Student: What surface does this nanobody cover on its target, a putative RNA binding protein from Trypanosomatidae?

Target sequence: MEEFYGMEVFVGKTAKPSISADRVLHVTQVALPPNASHAITLLVKAEGKSFVLATLDPHRALFHMSVDMLFSGKQELAFTCEGAAGAVHVIGYTQLAEEEEEGEDMDDEDYDDMMAGEDAA

Starting nanobody: QLQLVESGGGLVQAGGSLRLSCTASGFTSIHGWFRQGPGKEREFVASIFWSDGSAYYADSVKGRFTISRDNAKNTLYLQMNSLKSEDTAVYYCAADKRAVNAWYTEENNYDYWGKGTRVTVSS

Predicted complex (target, then binder):
């Protein structure tokens, strides 16, 4: 099941997405909130490394950017931002990492049985 | 100005239980519990969103500690079970007003702090 997700990342905060370990987060857009007056650089920290995701600047009419990033709820993931003041909105949706609602899906037990038989030998 | 007051600390034997309380004097969006053991840096314990009560825990306390809140009393709790000697610390309540769907696990994320309550776990 897909669920809307939005978070705010404030300058000076290290923000870990509030998603459960059994879900993935698909980030689809980053945006300046209303009345933003400062340029802000959003960084993503994942697996011990930090990267610039976007620089948004209301004075250059750079208010948002579409992105296509997928993160596991089990990852060590956080967002930070740099700027004089303000926040960035990080927007997307979450879904279960493993969805098994259809009865005609491939049966993982068959794979496990094959692997277990090989290991047992 | 937002004030946080912890209570409930004390001496308890290993394997025992203790409940800490923290009363807030005003609006908050997220709370955290941190602790500082003898000769150690302050470390994250648990966090809770005030709005929906959802919680996040440090690995060292998962399954033993439970954070909760009581909206009517403007109070949050830390229930500590199966206590170990390494849980001996001063426990601090922390709060911030600006969290939106983000866990804050670092102490510099929190603008408001209580004075702490001491927990001693004896063997």
């Amino acid at each position: 099941m897909e669920e809307f997700y939005g978070m705010e990342v404030f300058v000076g905060k290290t923000a870990k997405p509030s998603i459960s370990a059994d879900r993935v987060l698909h980030v689809t857009q980053v945006a300046l909130p209303p009345n933003a007056s400062h340029a802000i650089t959003l960084l993503v920290k994942a697996e011990g490394k930090s990267f610039v995701l976007a620089t948004l600047d209301p004075h250059r009419a750079l208010f948002h950017m579409s992105v296509d990033m997928l993160f596991s709820g089990k990852q060590e993931l956080a967002f930070t931002c740099e700027g004089a003041a303000g926040a960035v909105h990080v927007i997307g949706y979450t879904q279960l990492a493993e969805e098994e609602e259809e009865g005609e899906d491939m049966d993982d037990e068959d794979y496990d049985d094959m692997m277990a038989g090989e290991d047992a030998a | 100005q937002l004030q946080l007051v912890e209570s409930g600390g004390g001496l308890v034997q290993a394997g025992g239980s203790l409940r800490l309380s923290c009363t807030a004097s005003g609006f908050t969006s997220i709370h955290g519990w941190f602790r500082q053991g003898p000769g150690k840096e302050r470390e994250f314990v648990a966090s809770i969103f005030w709005s929906d009560g959802s919680a996040y825990y440090a690995d060292s306390v998962k399954g033993r500690f439970t954070i909760s809140r009581d909206n009517a009393k403007n109070t949050l709790y830390l229930q500590m079970n199966s206590l170990k000697s390494e849980d001996t610390a001063v426990y601090y309540c922390a709060a911030d007003k600006r969290a939106v769907n983000a866990w804050y696990t670092e102490e510099n994320n929190y603008d408001y702090w209580g004075k702490g309550t001491r927990v001693t776990v004896s063997s």

Tutor: It covers a strand carrying target Y5 to F10 and the following loop, including K13 to S18, mainly using binder residues 96 to 111. All structures and binding effects here are computed, not measured, and may be mistaken.

Student: What does Y104→R + E106→F do to the starting binder, our initial template?

Tutor: The candidate is predicted to bind much more weakly. In the template, Y104 rests against target K13 and A15, while E106 hydrogen-bonds to target T14. No reliable pose emerges afterward; adding positive charge beside a lysine and removing a polar partner may both hurt.

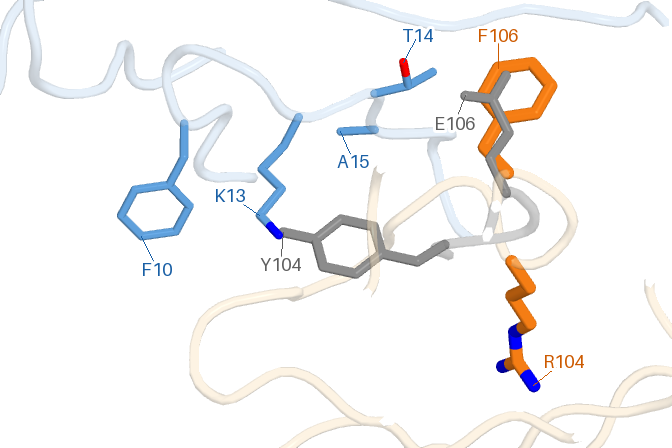
Y104→R + E106→F near target K13, T14 and A15, with old side chains gray, new ones orange and target residues blue. In every panel, a dashed line is a polar contact in that particular model; the discussion ignores those that don't recur across predictions.

Student: How about R98→H + Y104→P?

Tutor: The modelled interface deteriorates sharply. Binder R98 normally touches target F10, and Y104 lies against the target loop. The new contacts are uncertain, but proline removes an aromatic ring and restricts the backbone, possibly distorting the binding loop.

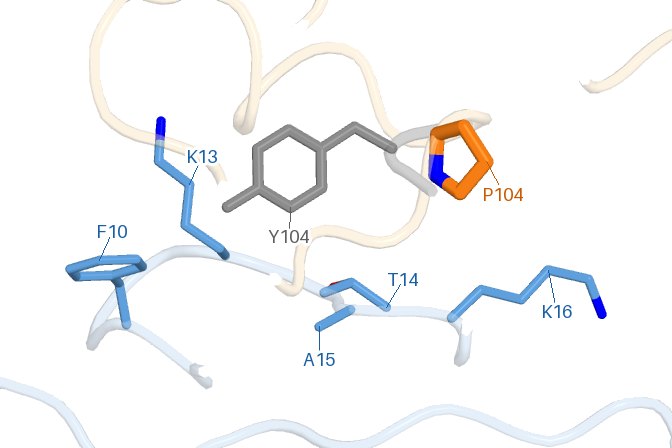
Y104→P beside target F10 and K13 to K16.

Student: And A102→Y + N109→S?

Tutor: That is predicted to be strongly deleterious. Binder A102 meets target A15, and binder N109 hydrogen-bonds with target K13 and the T14 backbone. The candidate cannot be placed confidently; tyrosine may be too bulky, or serine too short.

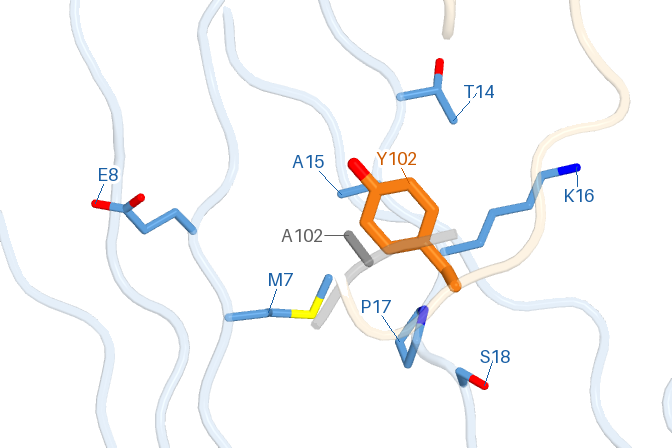
A102→Y with target M7, A15 and P17.

Student: What happens with Y56→W + N109→E?

Tutor: Predicted binding is far weaker. Binder Y56 lies against target K16, while N109 reaches the target backbone. Both replacements are larger and might disturb that fit, though their positions are unresolved.

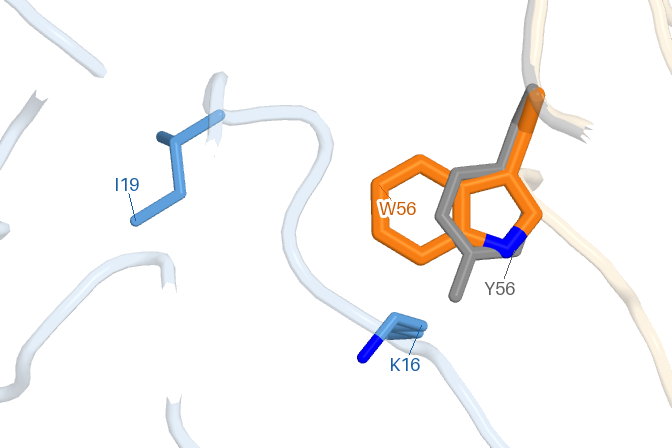
Y56→W near target K16 and I19.

Student: What about R98→F + V100→D + N109→D?

Tutor: This candidate is predicted to bind more tightly and becomes the template. Binder F98 touches target F10 and K13, plausibly relieving the repulsion between arginine and that lysine. Binder D109 keeps the hydrogen bonds to target K13 and T14, but D100 loses valine's packing and backbone bond with target E8.

Elsewhere, binder T105 gains a hydrogen bond and packing with target K16, which binder Y56 and W103 stop leaning on. Target T14 gains contact with binder Y104 but loses its hydrogen bond to binder E106. No single change can take the credit.

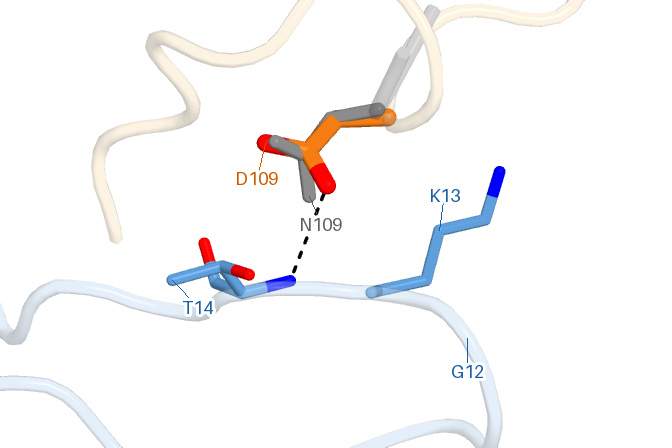
N109→D alongside target G12, K13 and T14.

Student: How does D96→S + Y110→R fare?

Tutor: It is predicted to impair binding severely, leaving no dependable pose. Serine cannot replace the salt bridge from binder D96 to target K13. Binder Y110 only grazes that lysine, but an arginine there might repel it.

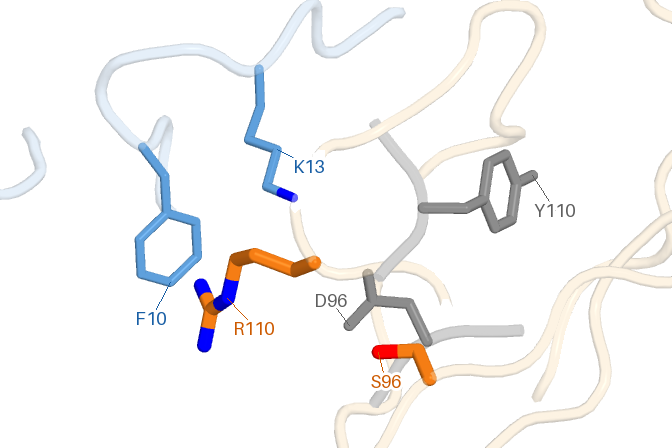
D96→S + Y110→R with target F10 and K13.

Student: And Y104→F + T105→Y + Y110→D?

Tutor: The modelled interface deteriorates greatly. In the template, Y104 covers target K13 to A15, T105 bonds to target K16, and Y110 is peripheral. Losing a hydroxyl at 104, adding bulk at 105 or charging 110 could each matter; no trustworthy pose distinguishes them.

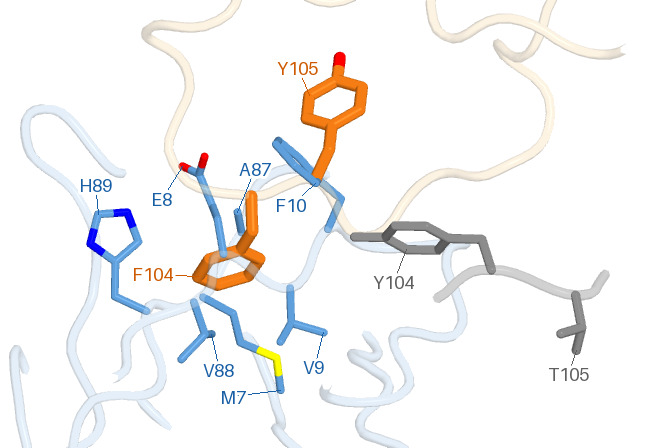
Y104→F + T105→Y with target M7 to F10 and A87 to H89.

Student: What does N101→T + T105→D give?

Tutor: Much weaker predicted binding. Binder N101 nestles against target Y5 and M7, its side chain bonding to the target G6 backbone and its backbone to target Y5 and S18. Branched threonine may not reproduce that arrangement. Aspartate at 105 could in principle attract target K16, but its contacts are undetermined.

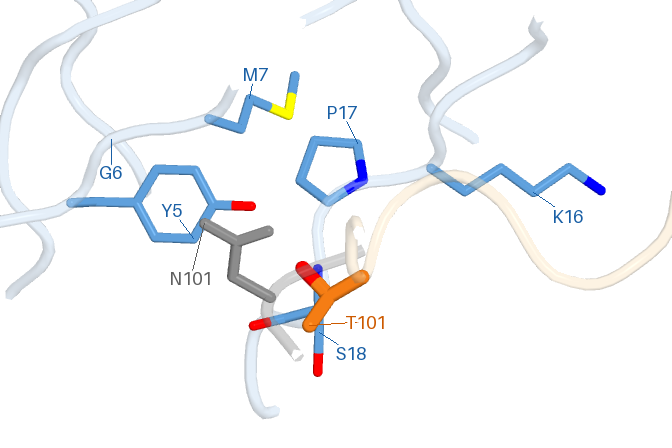
N101→T among target Y5, G6, M7 and S18.

Student: How about N101→Y + A102→D + T105→D?

Tutor: Together they are predicted to be highly deleterious, with no clear placement. Tyrosine may crowd the spot where asparagine bonds to target G6, and D102 puts a charge where a methyl meets target A15. Threonine's contact with target K16 may also suffer.

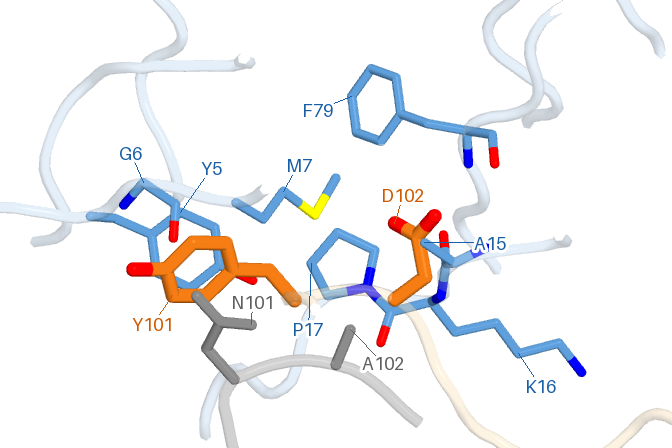
N101→Y + A102→D near target Y5, G6, M7 and A15.

Student: And F98→W + T105→Q?

Tutor: This pair is predicted to bind far more weakly. Binder F98 fits against target F10 and K13, and binder T105 against target K16. The replacements remain aromatic and polar respectively, so size may be the problem, though the new geometry is unknown.

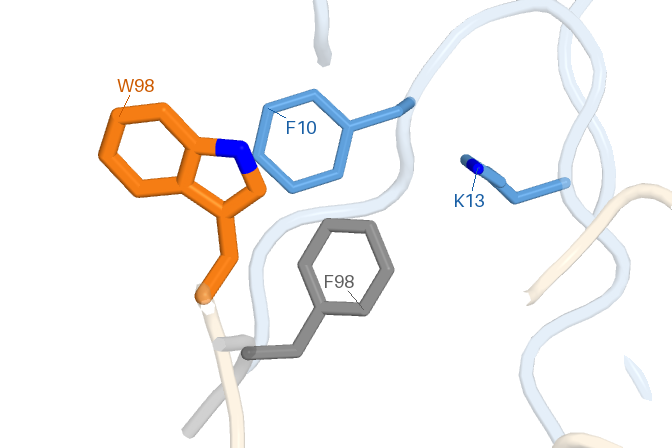
F98→W beside target F10 and K13.

Student: What follows from W103→Y + D109→H?

Tutor: A large deterioration of the modelled interface. Binder W103 touches and hydrogen-bonds to target S18 and pairs backbones with target K16. Without a credible pose, I can only suggest that tyrosine covers less surface, or that histidine disrupts the bonds to target K13 and T14.

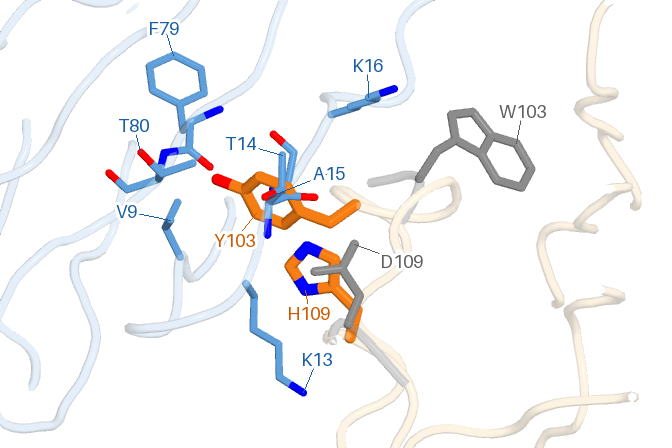
W103→Y + D109→H with target K13 to K16.

Student: What about F49→L + A102→P?

Tutor: That is predicted to impair binding greatly. Binder F49 contacts target S18, and binder A102 target A15; neither replacement can be located reliably. Leucine offers less surface, while proline could bend a stretch that makes backbone bonds to the target.

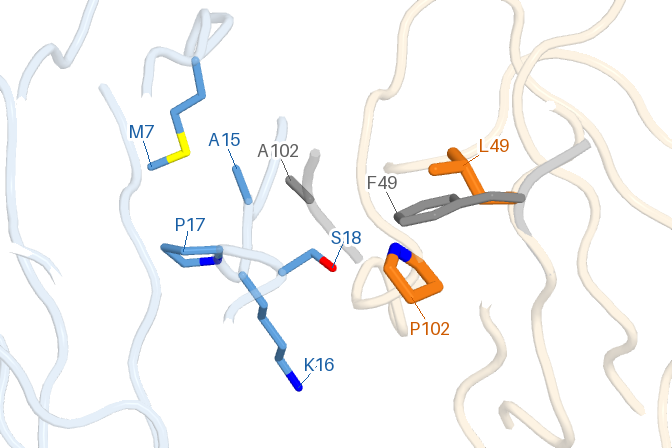
F49→L + A102→P near target A15, P17 and S18.

Student: And A102→V + D109→T + Y110→Q?

Tutor: The candidate is predicted to bind much more weakly, and its pose is uncertain. Valine might crowd target A15, and threonine might miss aspartate's bond to the target T14 backbone. Binder Y110's faint contact with target K13 explains little.

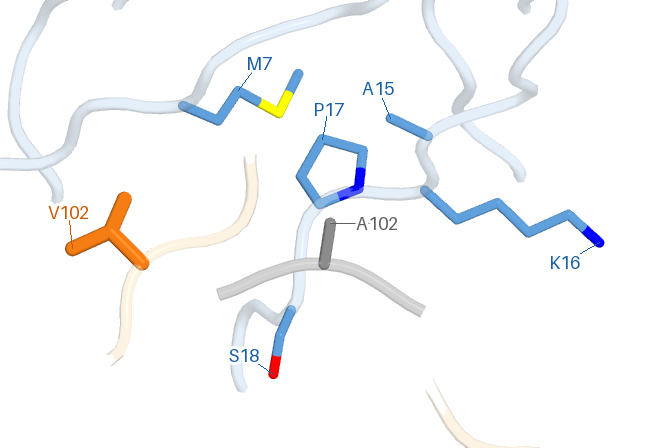
A102→V beside target M7, A15 and P17.

Student: How does N101→L + W103→Q do?

Tutor: The predicted effect is strongly deleterious. No convincing arrangement emerges, but leucine lacks the amide that bonds to target G6, and glutamine lacks tryptophan's broad ring beside target S18. Either loss could contribute.

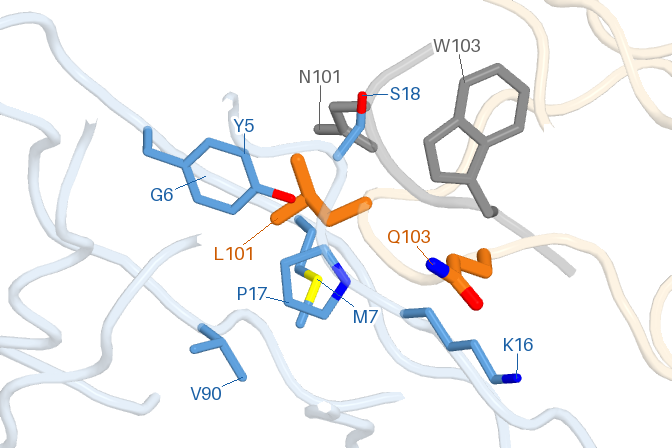
N101→L + W103→Q among target Y5 to M7 and K16 to S18.

Student: What about F49→L + D100→V?

Tutor: The modelled interface improves, and this becomes the template. Where D100 has no stable partner, V100 regains packing and a backbone hydrogen bond with target E8, perhaps because repulsion between the acids disappears. Binder L49 only brushes target S18, where phenylalanine packs. Binder Y56 and W103 settle against target K16 in place of binder T105, and W103 also reaches target P17.

Since F49→L is compatible with improvement here, proline looks the likelier problem in F49→L + A102→P, although position 100 differs too.

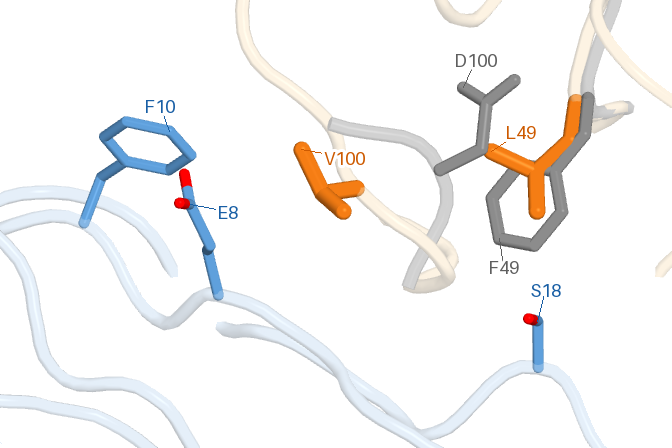
F49→L + D100→V with target E8, F10 and S18.

Student: And L49→I + N101→Y + E106→D?

Tutor: Binding is predicted to be far weaker, with no settled pose. Binder L49 makes little contact, but tyrosine again removes the amide that bonds to target G6. Binder E106 hydrogen-bonds to target T14 and forms a salt bridge with target K45, partners that a shorter aspartate may not reach.

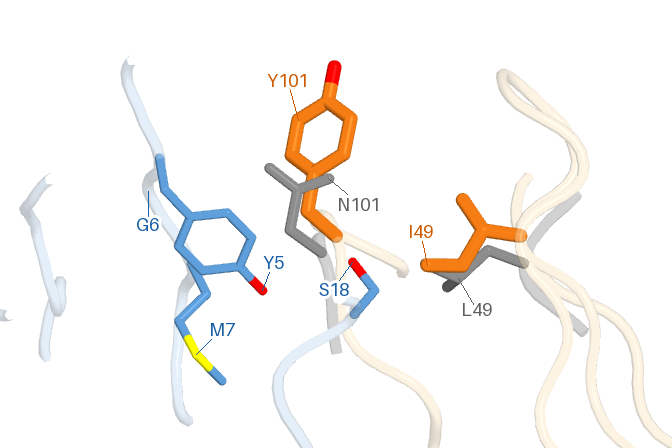
L49→I + N101→Y near target Y5, G6, M7 and S18.

Student: Which candidate ranks highest overall?

Tutor: The one differing from the start by F49→L + R98→F + N109→D. It is predicted to bind much more tightly than the starting nanobody, with a confidently modelled interface.

Its sequence: QLQLVESGGGLVQAGGSLRLSCTASGFTSIHGWFRQGPGKEREFVASILWSDGSAYYADSVKGRFTISRDNAKNTLYLQMNSLKSEDTAVYYCAADKFAVNAWYTEENDYDYWGKGTRVTVSS

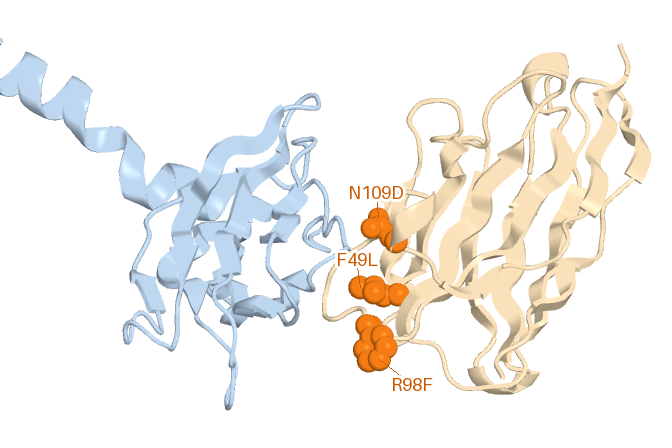
The whole final complex, with the target pale blue, the binder pale orange and side chains differing from the start as orange spheres.

Student: What does this target want from a binder?

Tutor: The predictions favor a loop that hydrogen-bonds to the target's backbone: binder V100 with target E8, N101 with target G6 and S18, and W103 with target K16. They favor an uncharged side chain at 100, a compact amide at 101, a small A102 against target A15, and aromatic F98, W103 and Y104 over target F10 and the adjoining loop.

They also favor acids around the lysines. Binder D96 and D111 form salt bridges with target K13, binder D109 bonds to neighbouring target T14, and binder E106 reaches target K45. Binder Y56 adds packing against target K16 and a hydrogen bond to target E76.

The predictions disfavor positive charge near target K13, replacing binder N101, and bulk or proline at binder 102. Because every candidate combines changes, these preferences for individual positions remain inferences.